Side-chain swaps in a minibinder designed against YifN

The target was the putative uncharacterized protein YifN from Escherichia coli: MAINFSPKVGEILECNFGNYPVSQNGPFSTTYYDGRIPPEMIKNRLVVVLNGKINGNACIVVPLSTTRDQDKLKRGMHVEIASNVINDLQFFDQQIRWAKADLVQQVSRNRLNRARTYRGYLNQCLPHELVADIQRAVIKSINAISLIN

The starting design was a 77-residue minibinder: SEEFMRRIEAAKRRRQKNIDHSKADFERDMRELLRSGGGASPAEIREIVEVFLHDLEMVEQGFGDRLTRIFEDEARQ

Computed backbone of the complex, before any changes:
Amino acid sequence: MAINFSPKVGEILECNFGNYPVSQNGPFSTTYYDGRIPPEMIKNRLVVVLNGKINGNACIVVPLSTTRDQDKLKRGMHVEIASNVINDLQFFDQQIRWAKADLVQQVSRNRLNRARTYRGYLNQCLPHELVADIQRAVIKSINAISLIN
Amino acid sequence: SEEFMRRIEAAKRRRQKNIDHSKADFERDMRELLRSGGGASPAEIREIVEVFLHDLEMVEQGFGDRLTRIFEDEARQ
Repeated sequence: MAINFSPKVGEILECNFGNYPVSQNGPFSTTYYDGRIPPEMIKNRLVVVLNGKINGNACIVVPLSTTRDQDKLKRGMHVEIASNVINDLQFFDQQIRWAKADLVQQVSRNRLNRARTYRGYLNQCLPHELVADIQRAVIKSINAISLIN
Repeated sequence: SEEFMRRIEAAKRRRQKNIDHSKADFERDMRELLRSGGGASPAEIREIVEVFLHDLEMVEQGFGDRLTRIFEDEARQ
């Protein structure tokens, strides 16, 4: 069920990024369907919210991934999240994740769901320091670090 | 290999555990809704069904992701 509220900065949610089209007709895959084409992100993933209200129905999020990218970590564009930071979830294992700040994007609130736990739904924001690290990684990812120093 | 098969069986057990838990949640939510004094609206019933169907989607995504990783690891050896 898509969320019906404006999420908080730092809140962890599930995001449905959609799928690549299965049709063999190329234009069909880029129209009113899921609209995802490689290398755009797909599947249901955990995200961290950086802006919960852009225009009433849109949010800005950073996806979390279980794939480590040493180059992006070195360049400060990804932020490591230790395996015990996010509380237990039913469908996402506790493991090291990386906030991929270079994949920051606007999403419809209709893509966002609360993440399932074994007792209900996750109600958790990342620690403030980690959110700040992710925000700084976003600024680095758009080559804007000098604007805030 | 023996480790490969062990990982496959663990992934299958994890899939079943998630299914069983989601079925229990669905049954509990539906029972609670139907017991309420106001009766159950079609919209409320639909919401509980949609939650369960989404849970099953997440079960299959997780299972597929685990299998893909297991096969990729085996191919590297």

The site on YifN combined strand residues (Glu14, Asn44, Gln90) with loops bearing aromatic side chains (Phe91, Phe92, Tyr118) and charged ones (Lys43, Asp93, Arg116). The binder met it with two helices. All structures and outcomes were computed rather than measured, each effect coming from a comparison of predicted interfaces. Every trial started from the best design so far, called the parent sequence.

Benchmarked against the parent sequence, the p.Gln61His variant of trial 1 ranked lower for predicted binding. On helix 2, Gln61 had rested against target Lys43 and Asn44, hydrogen-bonding to the latter's backbone and side chain. Histidine kept the backbone bond and reached target Phe92, but the side-chain bond and the salt bridge from binder Asp65 to Lys43 disappeared. The ring probably suited this polar patch less well than a flexible amide.

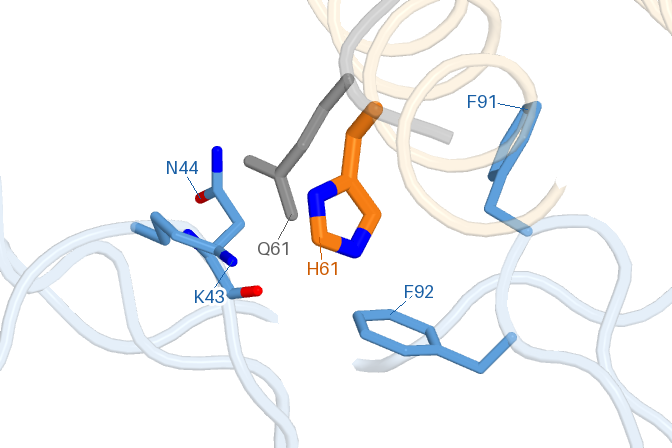
The p.Gln61His swap beside target Lys43, Asn44, Phe91 and Phe92, with the old side chain gray, the new one orange and target residues blue. The close-ups each come from a single predicted structure, whose polar contacts are dashed; the text counts only contacts that most of the models share.

In trial 2, p.Ser22Asn produced weaker predicted binding. This helix 1 position still hydrogen-bonded to target Gln90, but binder Asn18 and His21 lost their packing against target Phe91 and Tyr118, respectively. The larger side chain may have displaced its neighbours.

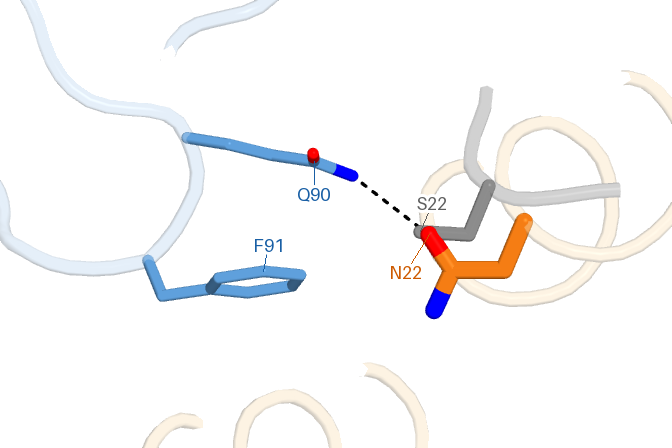
The p.Ser22Asn swap beside target Gln90 and Phe91.

In trial 3, p.Lys17Val and p.Met58Asn together left the binder on par with the parent sequence in modelled binding, and were not kept. Position 17 on helix 1 lost only a marginal contact with target Tyr118. On helix 2, Met58 had nestled among target Glu14, Asn44, Phe91 and Phe92. Asparagine retained Phe91 and hydrogen-bonded to Glu14 and Asn44, perhaps offsetting the lost packing.

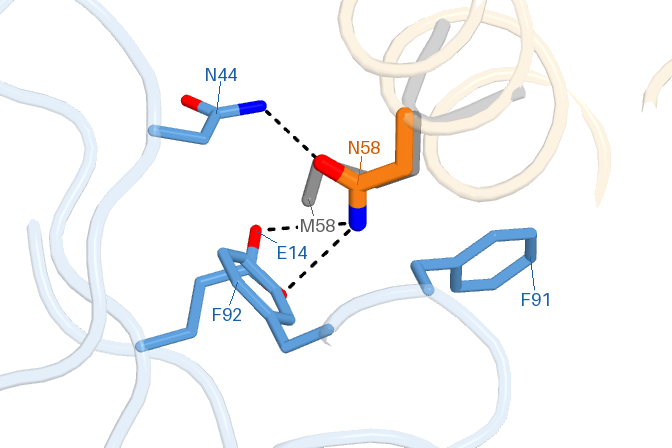
The p.Met58Asn swap among target Glu14, Asn44, Phe91 and Phe92.

Carrying p.Met58Val in trial 4, the design was predicted to bind far more weakly than the parent sequence. Valine still met target Asn44, Phe91 and Phe92 but fell short of Glu14, and binder Ser22 and Glu57 lost their hydrogen bonds to the target. A short, branched side chain apparently could not replace methionine's reach.

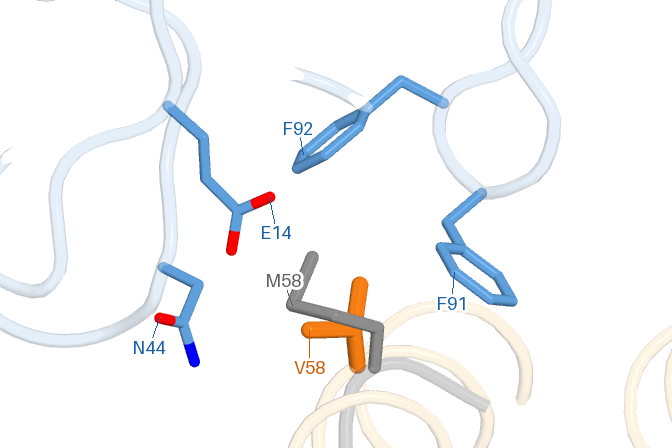
The p.Met58Val swap among target Glu14, Asn44, Phe91 and Phe92.

In trial 5, the p.Val59Ala variant's predicted affinity rose slightly, and it became the parent sequence. Valine on helix 2 had packed against target Phe91, which alanine only grazed. The contacts did not explain the gain, although alanine generally suits a helix better.

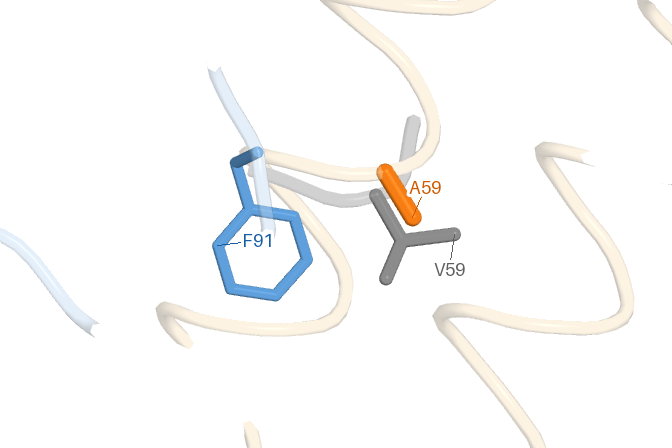
The p.Val59Ala swap beside target Phe91.

Trial 6 combined p.Glu47Met and p.Glu57Gln on helix 2, and ranked about equally with the parent sequence for predicted binding. Methionine made fuller contact with target Met1, whereas position 57 lost its hydrogen bond to target Asn44, as did binder Gln61 to that side chain. The effects may have cancelled, and neither swap was kept.

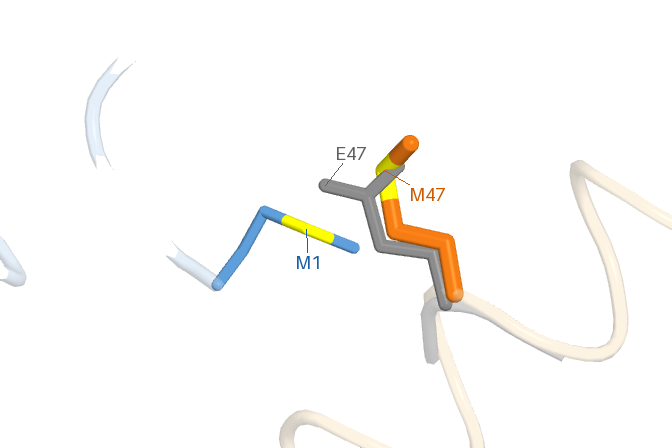
The p.Glu47Met swap beside target Met1.

What p.His21Met produced in trial 7 was essentially unaltered predicted binding, so histidine stayed. On helix 1, methionine still lay against target Tyr118 but gave up the hydrogen bond to its backbone. Either that bond mattered little, or new contacts from binder Glu50 and Val51 to target Met1 compensated.

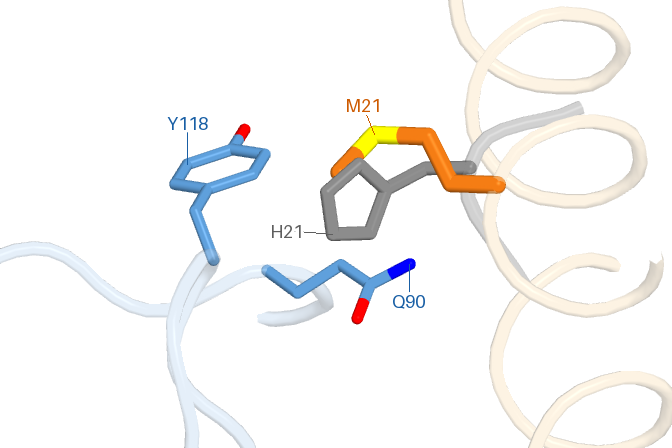
The p.His21Met swap beside target Gln90 and Tyr118.

In trial 8, p.Lys17His and p.Phe71Tyr made the binder superior in predicted binding, and both entered the parent sequence. Lys17 had lacked a lasting target contact, whereas histidine settled against target Tyr118, plausibly a favorable pairing of rings. Position 71 on helix 2 had no consistent target partner before or after. Neither swap was tested alone, so the credit could not be assigned.

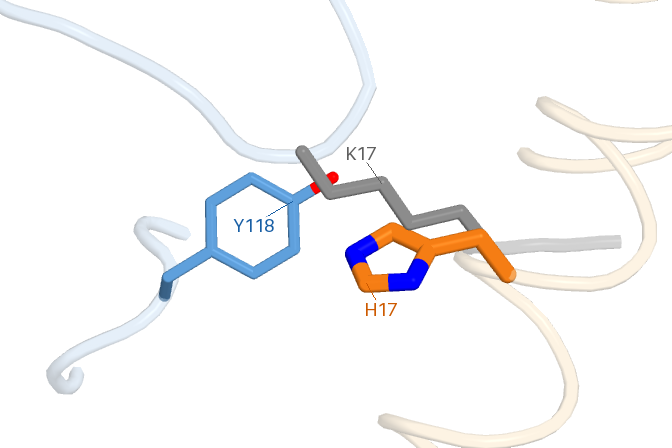
The p.Lys17His swap beside target Tyr118.

With p.Val51Phe in trial 9, the design was expected to be a weaker binder than the parent sequence. Valine on helix 2 had brushed target Arg116 and Tyr121. Phenylalanine instead leaned on target Met1, which binder Glu47 no longer met. Helix 1 contacts also shifted, suggesting that the bulky ring altered how the binder sat.

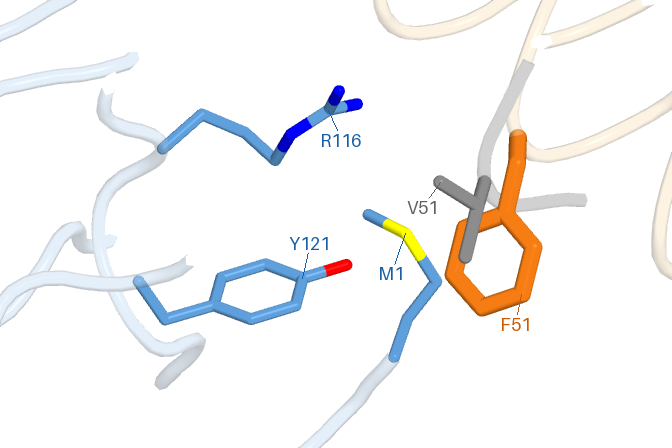
The p.Val51Phe swap near target Met1, Arg116 and Tyr121.

Trial 10 paired p.Ser22Ala with p.Gln61Glu, and computed affinity sank far below that of the parent sequence. Alanine lacked the hydroxyl that had bonded to target Gln90. Binder Asn18 also lost its bonds to Gln90, and binder His17 left target Tyr118. Glutamate preserved glutamine's contacts with target Lys43 and Asn44. The visible losses thus lay on helix 1, though the added charge at position 61 could also have contributed.

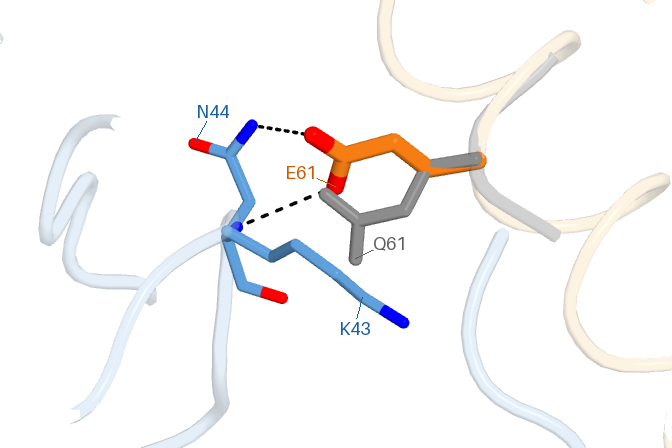
The p.Gln61Glu swap beside target Lys43 and Asn44.

Set against the parent sequence, the p.Asn18Asp variant of trial 11 ranked about equally for predicted binding and was not kept. On helix 1, aspartate maintained the packing against target Phe91 and the hydrogen bond to target Tyr118. Lacking an amide donor, it lost the bond to the backbone of target Gln90, which binder Arg14 took up, possibly in compensation.

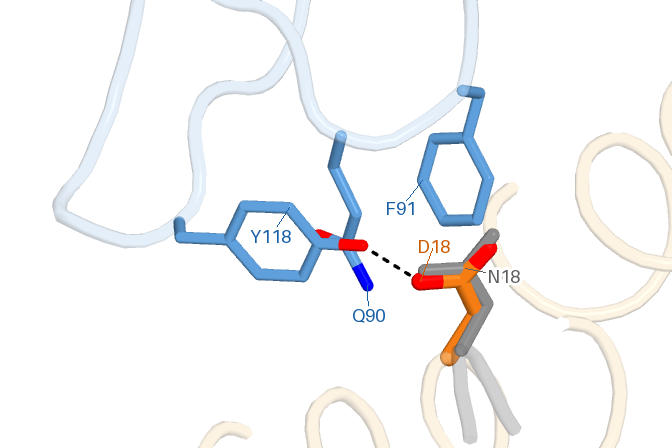
The p.Asn18Asp swap among target Gln90, Phe91 and Tyr118.

In trial 12, p.Met58Ser produced weaker modelled binding. Serine touched only target Phe91, and binder Glu57, Gln61 and Asp65 lost polar contacts with target Asn44 or Lys43. Like valine, and unlike asparagine, it failed to reach target Glu14. The contacts did not show why valine had fared worse still.

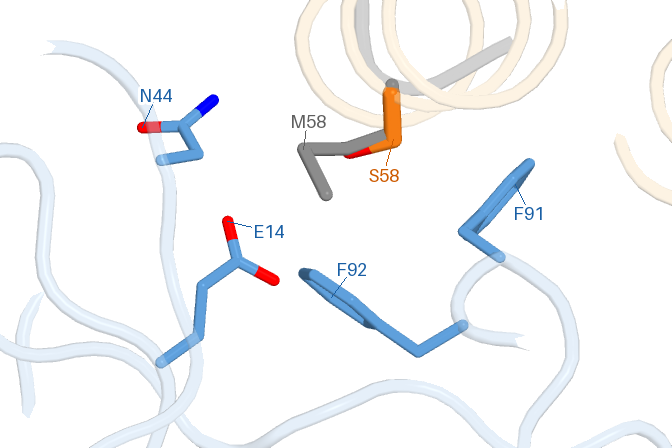
The p.Met58Ser swap among target Glu14, Asn44, Phe91 and Phe92.

In trial 13, p.Gly62Ser was predicted to make the binder superior to the parent sequence, and was carried forward. Glycine on helix 2 had made no sustained target contact. Serine fitted against target Phe91 and hydrogen-bonded to its backbone, so a small hydroxyl side chain probably put vacant space to use.

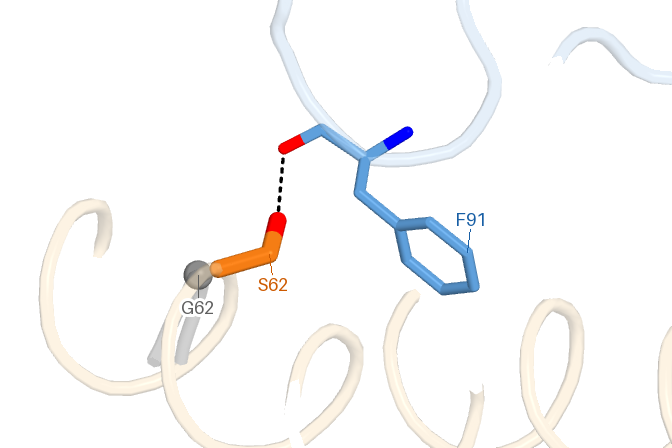
The p.Gly62Ser swap beside target Phe91.

Carrying p.Glu47Ile in trial 14, the design was predicted to bind much like the parent sequence, which was retained. Both side chains lay against target Met1, and a more hydrophobic partner there seemed to add little.

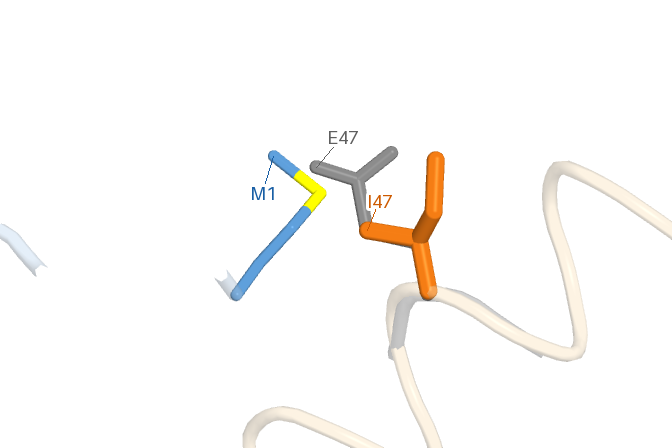
The p.Glu47Ile swap beside target Met1.

In trial 15, the p.Arg69Thr variant's expected affinity stayed roughly level, and the swap was not kept. The shorter threonine on helix 2 lost arginine's hydrogen bond to target Gln95, suggesting that this bond was dispensable.

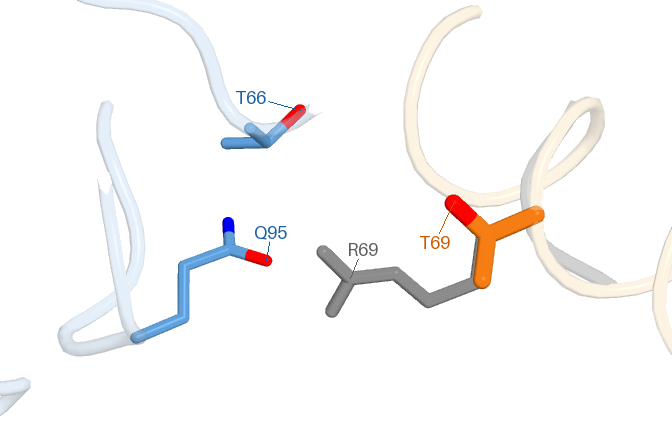
The p.Arg69Thr swap near target Thr66 and Gln95.

Compared with the parent sequence, the p.Ala40Pro variant of trial 16 ranked about equally for predicted binding and was not adopted. Neither residue engaged the target from this binder loop. Binder Asp55 stopped packing against target Arg116 at no evident cost.

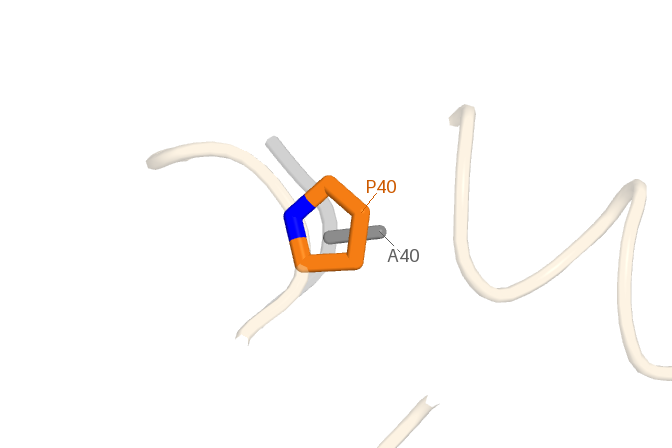
The p.Ala40Pro swap, with no target residue close enough to be drawn.

The best design overall came from trial 13 and carried p.Lys17His, p.Val59Ala, p.Gly62Ser and p.Phe71Tyr. It ranked far above the starting design for predicted binding, and its interface was modelled with confidence.

Its sequence was: SEEFMRRIEAAKRRRQHNIDHSKADFERDMRELLRSGGGASPAEIREIVEVFLHDLEMAEQSFGDRLTRIYEDEARQ

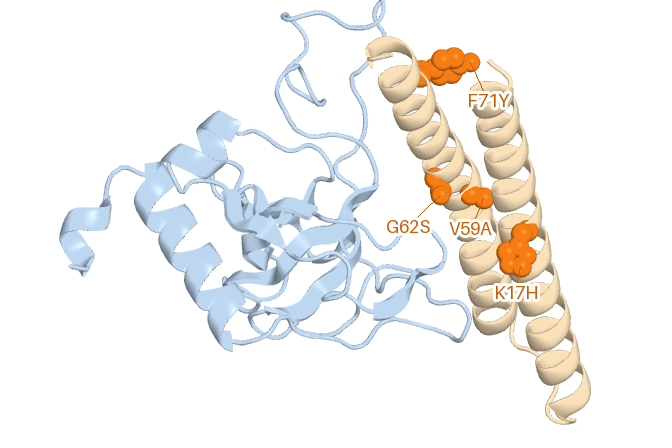
The whole final complex, with the target pale blue, the binder pale orange and side chains that differ from the start as orange spheres.

On binder helix 2, the predictions favored a side chain at position 58 that spanned target Glu14 and Phe91, as methionine did. They also favored glutamine at 61 against target Asn44, and small residues beside target Phe91: serine at 62 and, slightly, alanine at 59. Binder Asp25 and Asp55 paired with target Arg116, binder Asp65 with target Lys43, and binder Arg66 with target Asp93, though these positions were never varied.

On helix 1, the predictions favored serine at 22 for target Gln90, and histidine at 17 against target Tyr118, the latter tested only alongside binder Tyr71. Position 18 accepted asparagine or aspartate, and position 21 histidine or methionine. Swaps at binder positions 40, 47 and 69 offered no clear gain. The predictions disfavored valine or serine at 58, histidine at 61, asparagine at 22, phenylalanine at 51, and alanine at 22 combined with glutamate at 61.